# Fitting a minibinder to a RelE/ParE family toxin

One arginine stands out on this target: it reaches from a loop to meet three of the binder's glutamates and a tryptophan. Nearby lie a leucine-rich patch and several more positive side chains. The target is a RelE/ParE family toxin from a type II toxin-antitoxin system of Algoriphagus, and the binder has 82 residues.

Target sequence: MARKQIVWSNLASTELASILDFYTVRNNSSRYSLKLLDEIEKVVSALIDNEHLGRLATNKFTRILPFKYYLIFYEVNQHQIEIISIWDNRQNPERKKVH

Starting binder: MLKELTFTLNNSEVEVIKEEENEGGFIWFEFFVFTDGDEELIETAINVKTGKKFLLEGPDDEDYEYTEEEVEELFEQAEKLL

Folding the sequences together gives this model.
Amino acid sequence: MARKQIVWSNLASTELASILDFYTVRNNSSRYSLKLLDEIEKVVSALIDNEHLGRLATNKFTRILPFKYYLIFYEVNQHQIEIISIWDNRQNPERKKVH
Amino acid sequence: MLKELTFTLNNSEVEVIKEEENEGGFIWFEFFVFTDGDEELIETAINVKTGKKFLLEGPDDEDYEYTEEEVEELFEQAEKLL
Repeated sequence: MARKQIVWSNLASTELASILDFYTVRNNSSRYSLKLLDEIEKVVSALIDNEHLGRLATNKFTRILPFKYYLIFYEVNQHQIEIISIWDNRQNPERKKVH
Repeated sequence: MLKELTFTLNNSEVEVIKEEENEGGFIWFEFFVFTDGDEELIETAINVKTGKKFLLEGPDDEDYEYTEEEVEELFEQAEKLL
């Protein structure tokens, strides 16, 4: 039984670290950043059994999973799910237009 | 955006939009929550083949979380549109 692996790109890993560092520094505490990390790891791991959860992007390869205030970009192949990037969705003009 | 139903959550009016089922069996629901002139977006997804439910986007941050009761009501309302 071949279970897909979650693979984090260098960019996505750097972006996640920056998000977590922001909260750790601002709060002078890692409590929320560790909670957020746990939640992001859980939703990303859920993609193993739910690879079509995210919406297919216009390039027809990348999928976009909104989670909390972030957009998680990922791509699926036969053996892995690669996390490509994580954006802060609060700066997304399309979301602001809906609001 | 055209609404498909409206309900009240914690004294806020909520309008719900249901998206079409995707190739994996997921249906997305957008909840537009109107509180005192402010609008918040909550997104959920339900897989109609497996029954799995996901609370995805919403005002859940370091200062507050949705209660279990609130999450249950979001999915109960979404399920009315299935």

Each step makes one mutation in the binder and compares it with the baseline, the best design so far. All structures and outcomes here are computed predictions, plausible but untested by experiment.

## Step 1: What does G58Y do?

G58Y is predicted to stabilize the complex, and it joins the baseline. The glycine, in a binder loop, only grazes the target's K68 and Y69, whereas tyrosine rests against K68. An aromatic ring suits the long hydrocarbon stem of a lysine, so the added packing probably accounts for the gain.

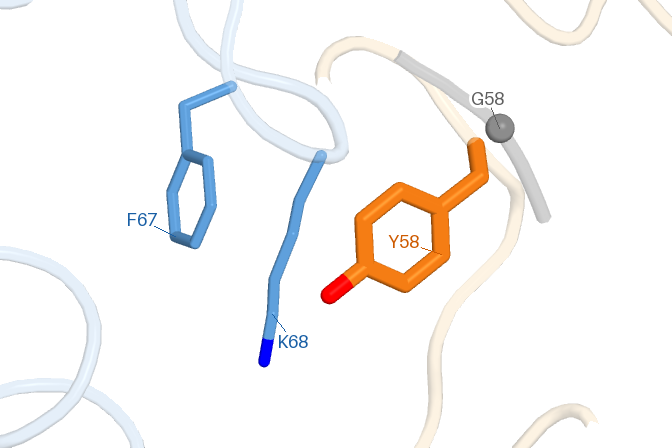
G58Y, with the old residue in gray, the new one in orange and the target's F67 and K68 in blue. These views use one predicted model apiece and draw its polar contacts as dashes; the discussion ignores those that don't recur across predictions.

## Step 2: How does K52S fare?

K52S leaves predicted binding about the same and is not kept. The lysine, on the binder's fifth strand, brushes the target's D49 and N50, and serine brushes only N50. Neither seems to contribute much.

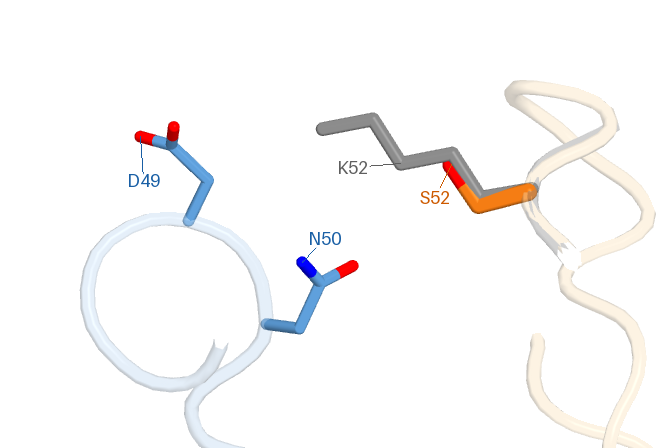
K52S beside the target's D49 and N50.

## Step 3: What follows from L55G?

With L55G the modelled interface deteriorates sharply, so leucine stays. This fifth-strand residue has only a glancing contact with the target's F67, and glycine has no consistent partner. Yet the binder shifts, and its neighbouring L56 loses its packing against the target's L53 and L65. Glycine is flexible and a poor strand former, so L55 may matter by holding the strand in shape.

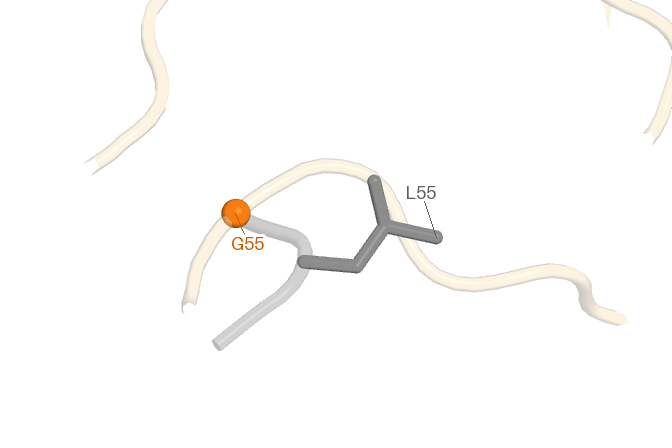
L55G, with no target residue near enough to be drawn.

## Step 4: What happens with F54L?

The F54L design is expected to be a far weaker binder and is dropped. Phenylalanine, also on the fifth strand, lies against the target's N50 and L53. With leucine, the binder cannot be placed reliably, so there are no new contacts to interpret. The broad, flat ring may provide a fit that a smaller, branched side chain cannot.

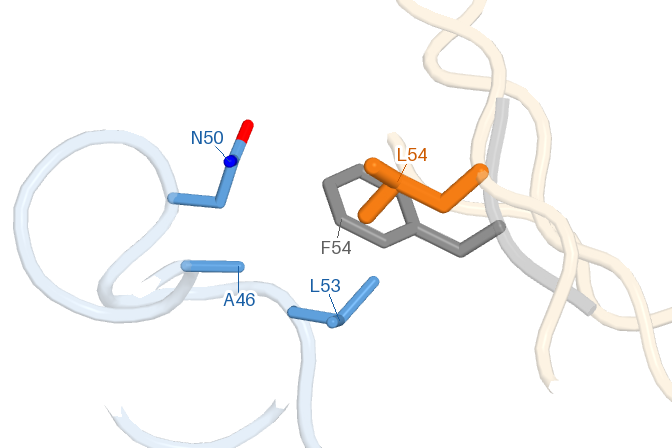
F54L with the target's A46, N50 and L53.

## Step 5: What is the effect of E43I?

The modelled interface holds steady with E43I, and the baseline stands. Glutamate on the fourth strand forms a salt bridge with the target's R55, while isoleucine merely skims the target's P66. The bridge may be dispensable because the binder's E19 and E30 also pair with that arginine.

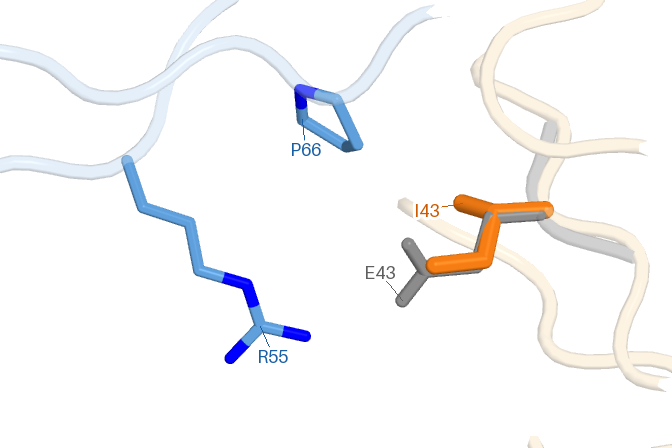
E43I near the target's R55 and P66.

## Step 6: Where does E57G lead?

The modelled interface improves with E57G, which is carried forward alongside G58Y. This fifth-strand glutamate gives up a salt bridge with the target's R95, leaving a glycine in light contact with the target's P66, F67 and K68.

The new contacts arise elsewhere. The binder's Y58 gains a backbone-to-backbone hydrogen bond with the target's K68, and its P59 and E43 settle against the target's Y69 and P66, respectively, although its D60 loses a backbone hydrogen bond to Y69. Removing the long side chain may let the strand and loop sit more snugly.

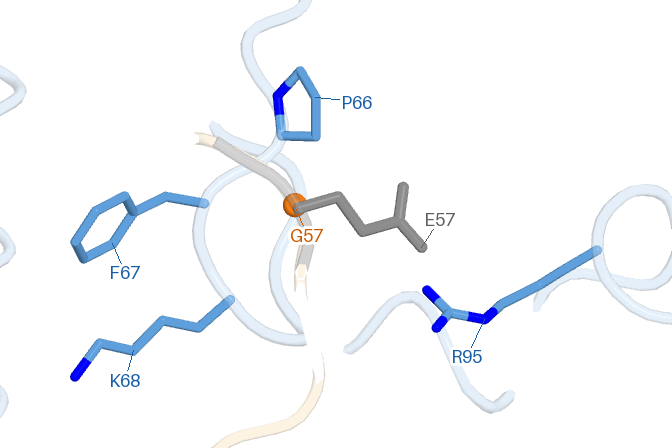
E57G with the target's P66, F67, K68 and R95.

## Step 7: How does Y58D play out?

Y58D is predicted to destabilize the complex severely and is discarded. Tyrosine both packs against the target's K68 and bonds to its backbone, while aspartate keeps only faint contact with K68 and Y69. A negative charge might seem a natural match for lysine, but it apparently cannot replace the lost packing and backbone bond.

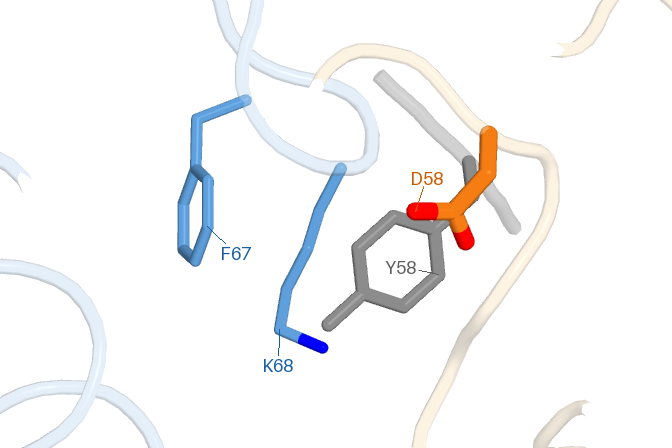
Y58D beside the target's F67 and K68.

## Step 8: What comes of L41Q?

L41Q makes no clear difference to predicted stability and is left behind. Neither leucine nor glutamine at this fourth-strand position keeps a lasting contact with the target, which probably explains the indifference.

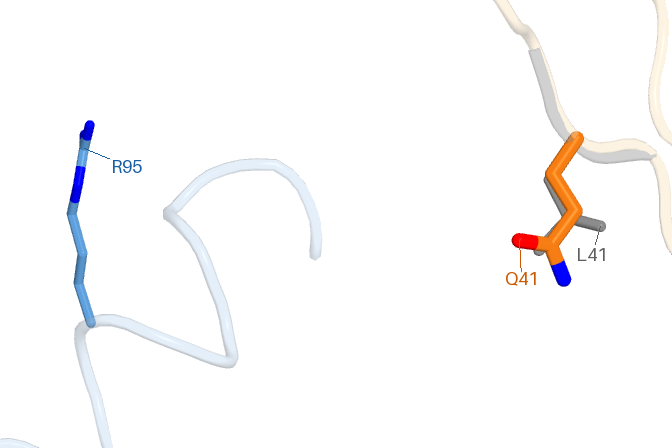
L41Q with the target's R95.

## Step 9: What does E62I bring?

The E62I design is expected to bind about as well as the baseline, which remains in place. The loop glutamate leans on the target's N27 and Y32 and forms a salt bridge with its R31. Isoleucine packs against all three, suggesting that covering this surface serves as well as pairing charges.

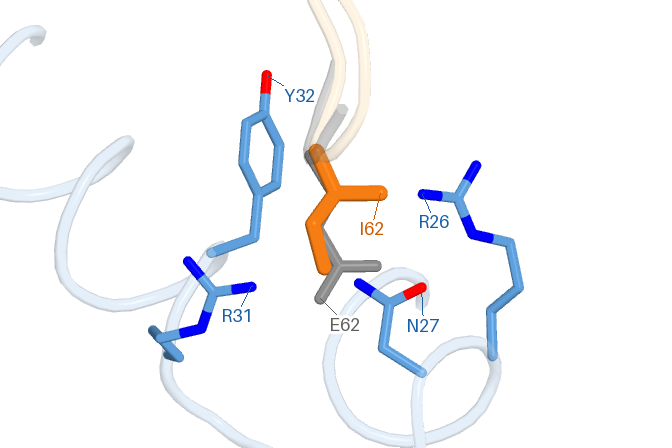
E62I among the target's R26, N27, R31 and Y32.

## Step 10: How does D60P turn out?

D60P is predicted to destabilize the complex, so aspartate stays. From its loop, D60 makes a hydrogen bond to the target's Y32 and a salt bridge with its K68. Proline lies against the target's K68 and Y69 but can make neither polar interaction. That loss seems to outweigh any relief from removing a negative charge near the target's E39.

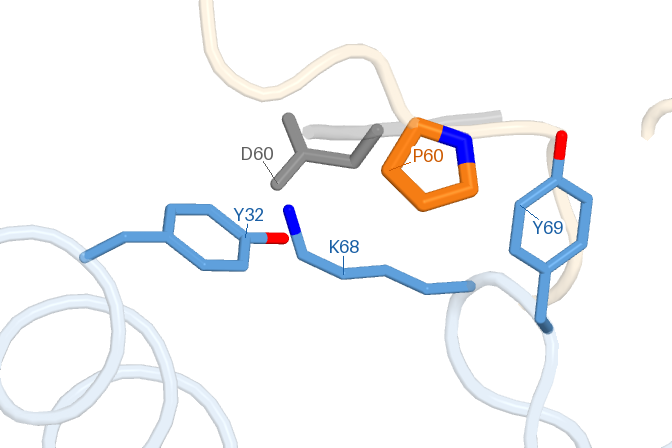
D60P with the target's Y32, K68 and Y69.

## Step 11: What about E30D?

Predicted binding is essentially unchanged by E30D, and it is not adopted. The shorter acid, on the third strand, preserves the salt bridge with the target's R55 and adds another with its K97. The extra bridge brings no evident benefit, perhaps because water competes well for charged groups.

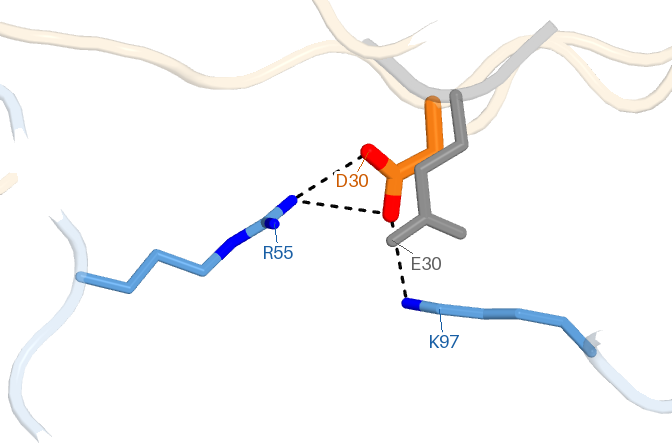
E30D with the target's R55 and K97.

## Step 12: What does F26Y do?

With F26Y the modelled interface is neither better nor worse, and phenylalanine is retained. Either ring, on the third strand, covers the target's N50, H52 and L53. Tyrosine adds a hydrogen bond to N50, but the shared aromatic packing appears to be what counts.

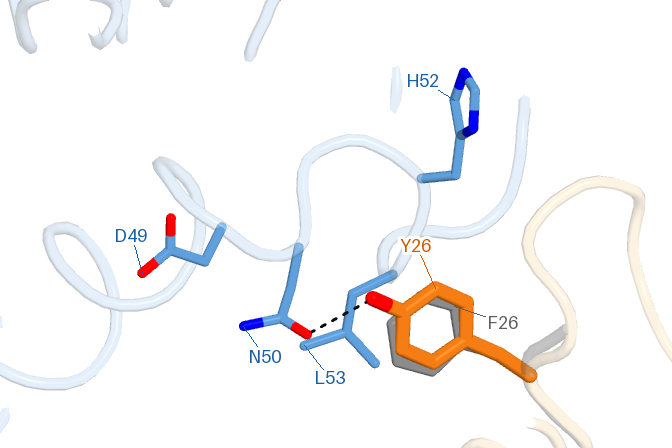
F26Y beside the target's D49, N50, H52 and L53.

## Step 13: How does E43K fare?

E43K is expected to give a weaker binder and is set aside. Lysine still rests on the target's P66, but it replaces the salt bridge to the target's R55 with a nearby positive charge. Since isoleucine is tolerated here on the earlier baseline, repulsion is a likelier cause than the missing bridge.

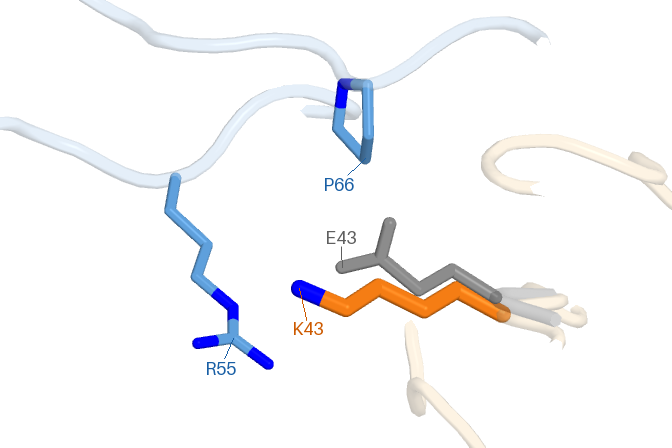
E43K near the target's R55 and P66.

## Step 14: What follows from Y58Q?

The complex is predicted to be about as stable with Y58Q, and the baseline keeps tyrosine. Glutamine preserves both the packing and the backbone hydrogen bond with the target's K68. Taken with the glycine and aspartate results, this suggests that the position needs an uncharged side chain long enough to lie along the lysine, with or without a ring.

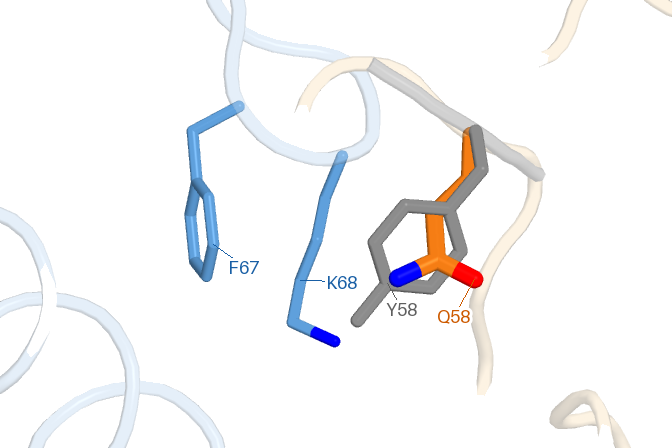
Y58Q beside the target's F67 and K68.

## Step 15: What happens with P59R?

The modelled interface deteriorates with P59R, so proline remains. Both residues pack against the target's Y69. The binder's D61 loses a salt bridge with the target's R26, but that also happens with the neutral E30D, so the contacts do not explain the result. Proline may brace the loop, or arginine may be unwelcome near the target's positive charges.

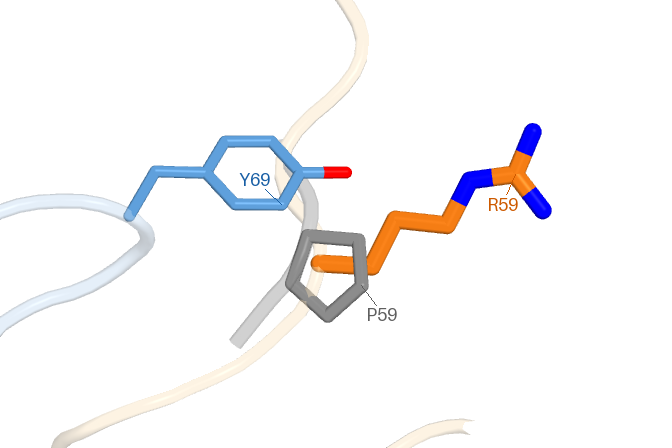
P59R with the target's Y69.

## Step 16: Where does E39N lead?

E39N leaves expected binding level with the baseline and is not taken up. The binder's E39, on the fourth strand, touches the target's V98. Asparagine instead makes hydrogen bonds with the target's R95, K96 and K97, and the binder's F32, F34 and D38 also engage this terminal stretch. The tail may be too mobile to reward those contacts.

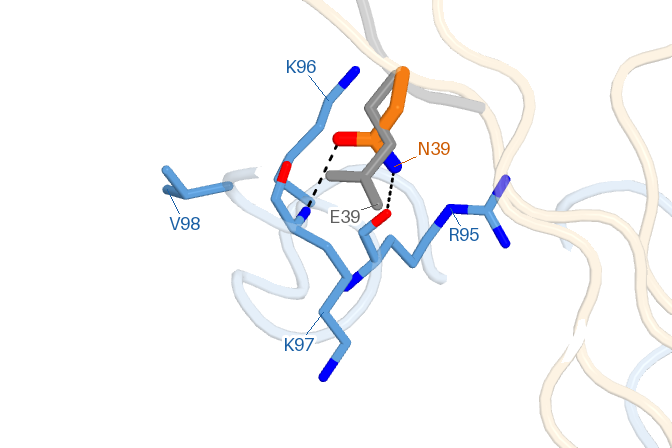
E39N alongside the target's R95, K96, K97 and V98.

## Step 17: What is the effect of G57A?

G57A has little effect on predicted stability, so glycine stays. Like glycine, alanine only skims the target's P66, F67 and K68. The earlier gain here therefore probably comes from removing glutamate rather than from glycine's unusual flexibility.

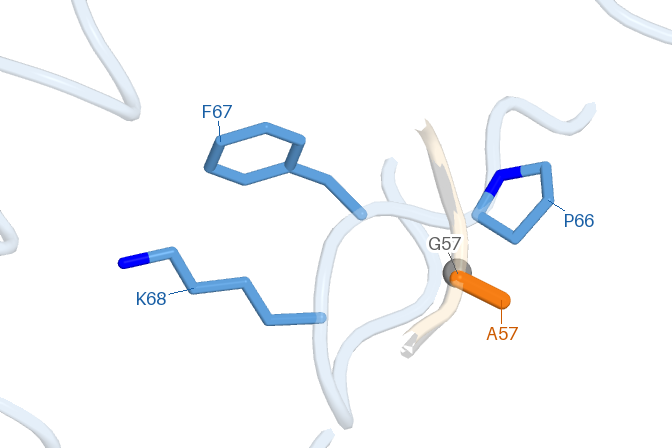
G57A with the target's P66, F67 and K68.

## The design with G58Y and E57G

The best design carries G58Y and E57G. It is expected to be a far stronger binder than the starting design, and its interface is modelled with confidence.

Final binder: MLKELTFTLNNSEVEVIKEEENEGGFIWFEFFVFTDGDEELIETAINVKTGKKFLLGYPDDEDYEYTEEEVEELFEQAEKLL

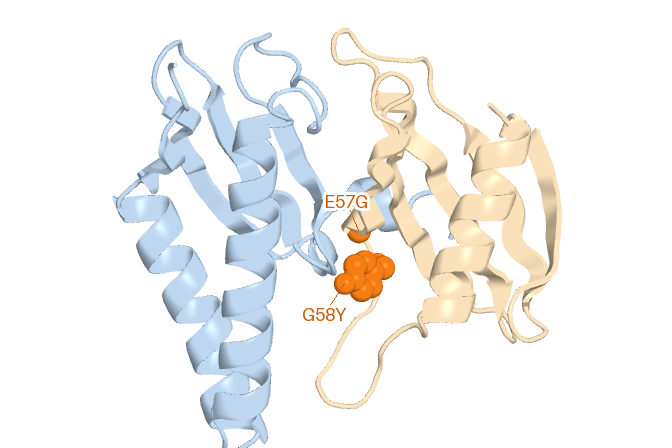
The final complex, with the target in pale blue, the binder in pale orange and the changes from the start as orange spheres.

## What this target wants from a binder

The predictions favor a hydrophobic centre, with aromatic rings at binder positions 26 and 54 over the target's N50 and L53. The binder's W28 and L56, neither mutated here, extend that packing to the target's R55, L65 and P66. Beside them, the preferred pattern is leucine at 55, a small residue at 57, tyrosine or glutamine at 58, proline at 59 and aspartate at 60, which sets the binder's backbone against the target's K68. Acids at binder positions 19, 30 and 43 surround the target's R55, though 43 also tolerates isoleucine.

The predictions argue most strongly against leucine at 54, glycine at 55 and aspartate at 58, and also against lysine at 43, arginine at 59 and proline at 60. Extra polar contacts at the rim earn little, while a close fit along the fifth strand and the following loop appears to matter most.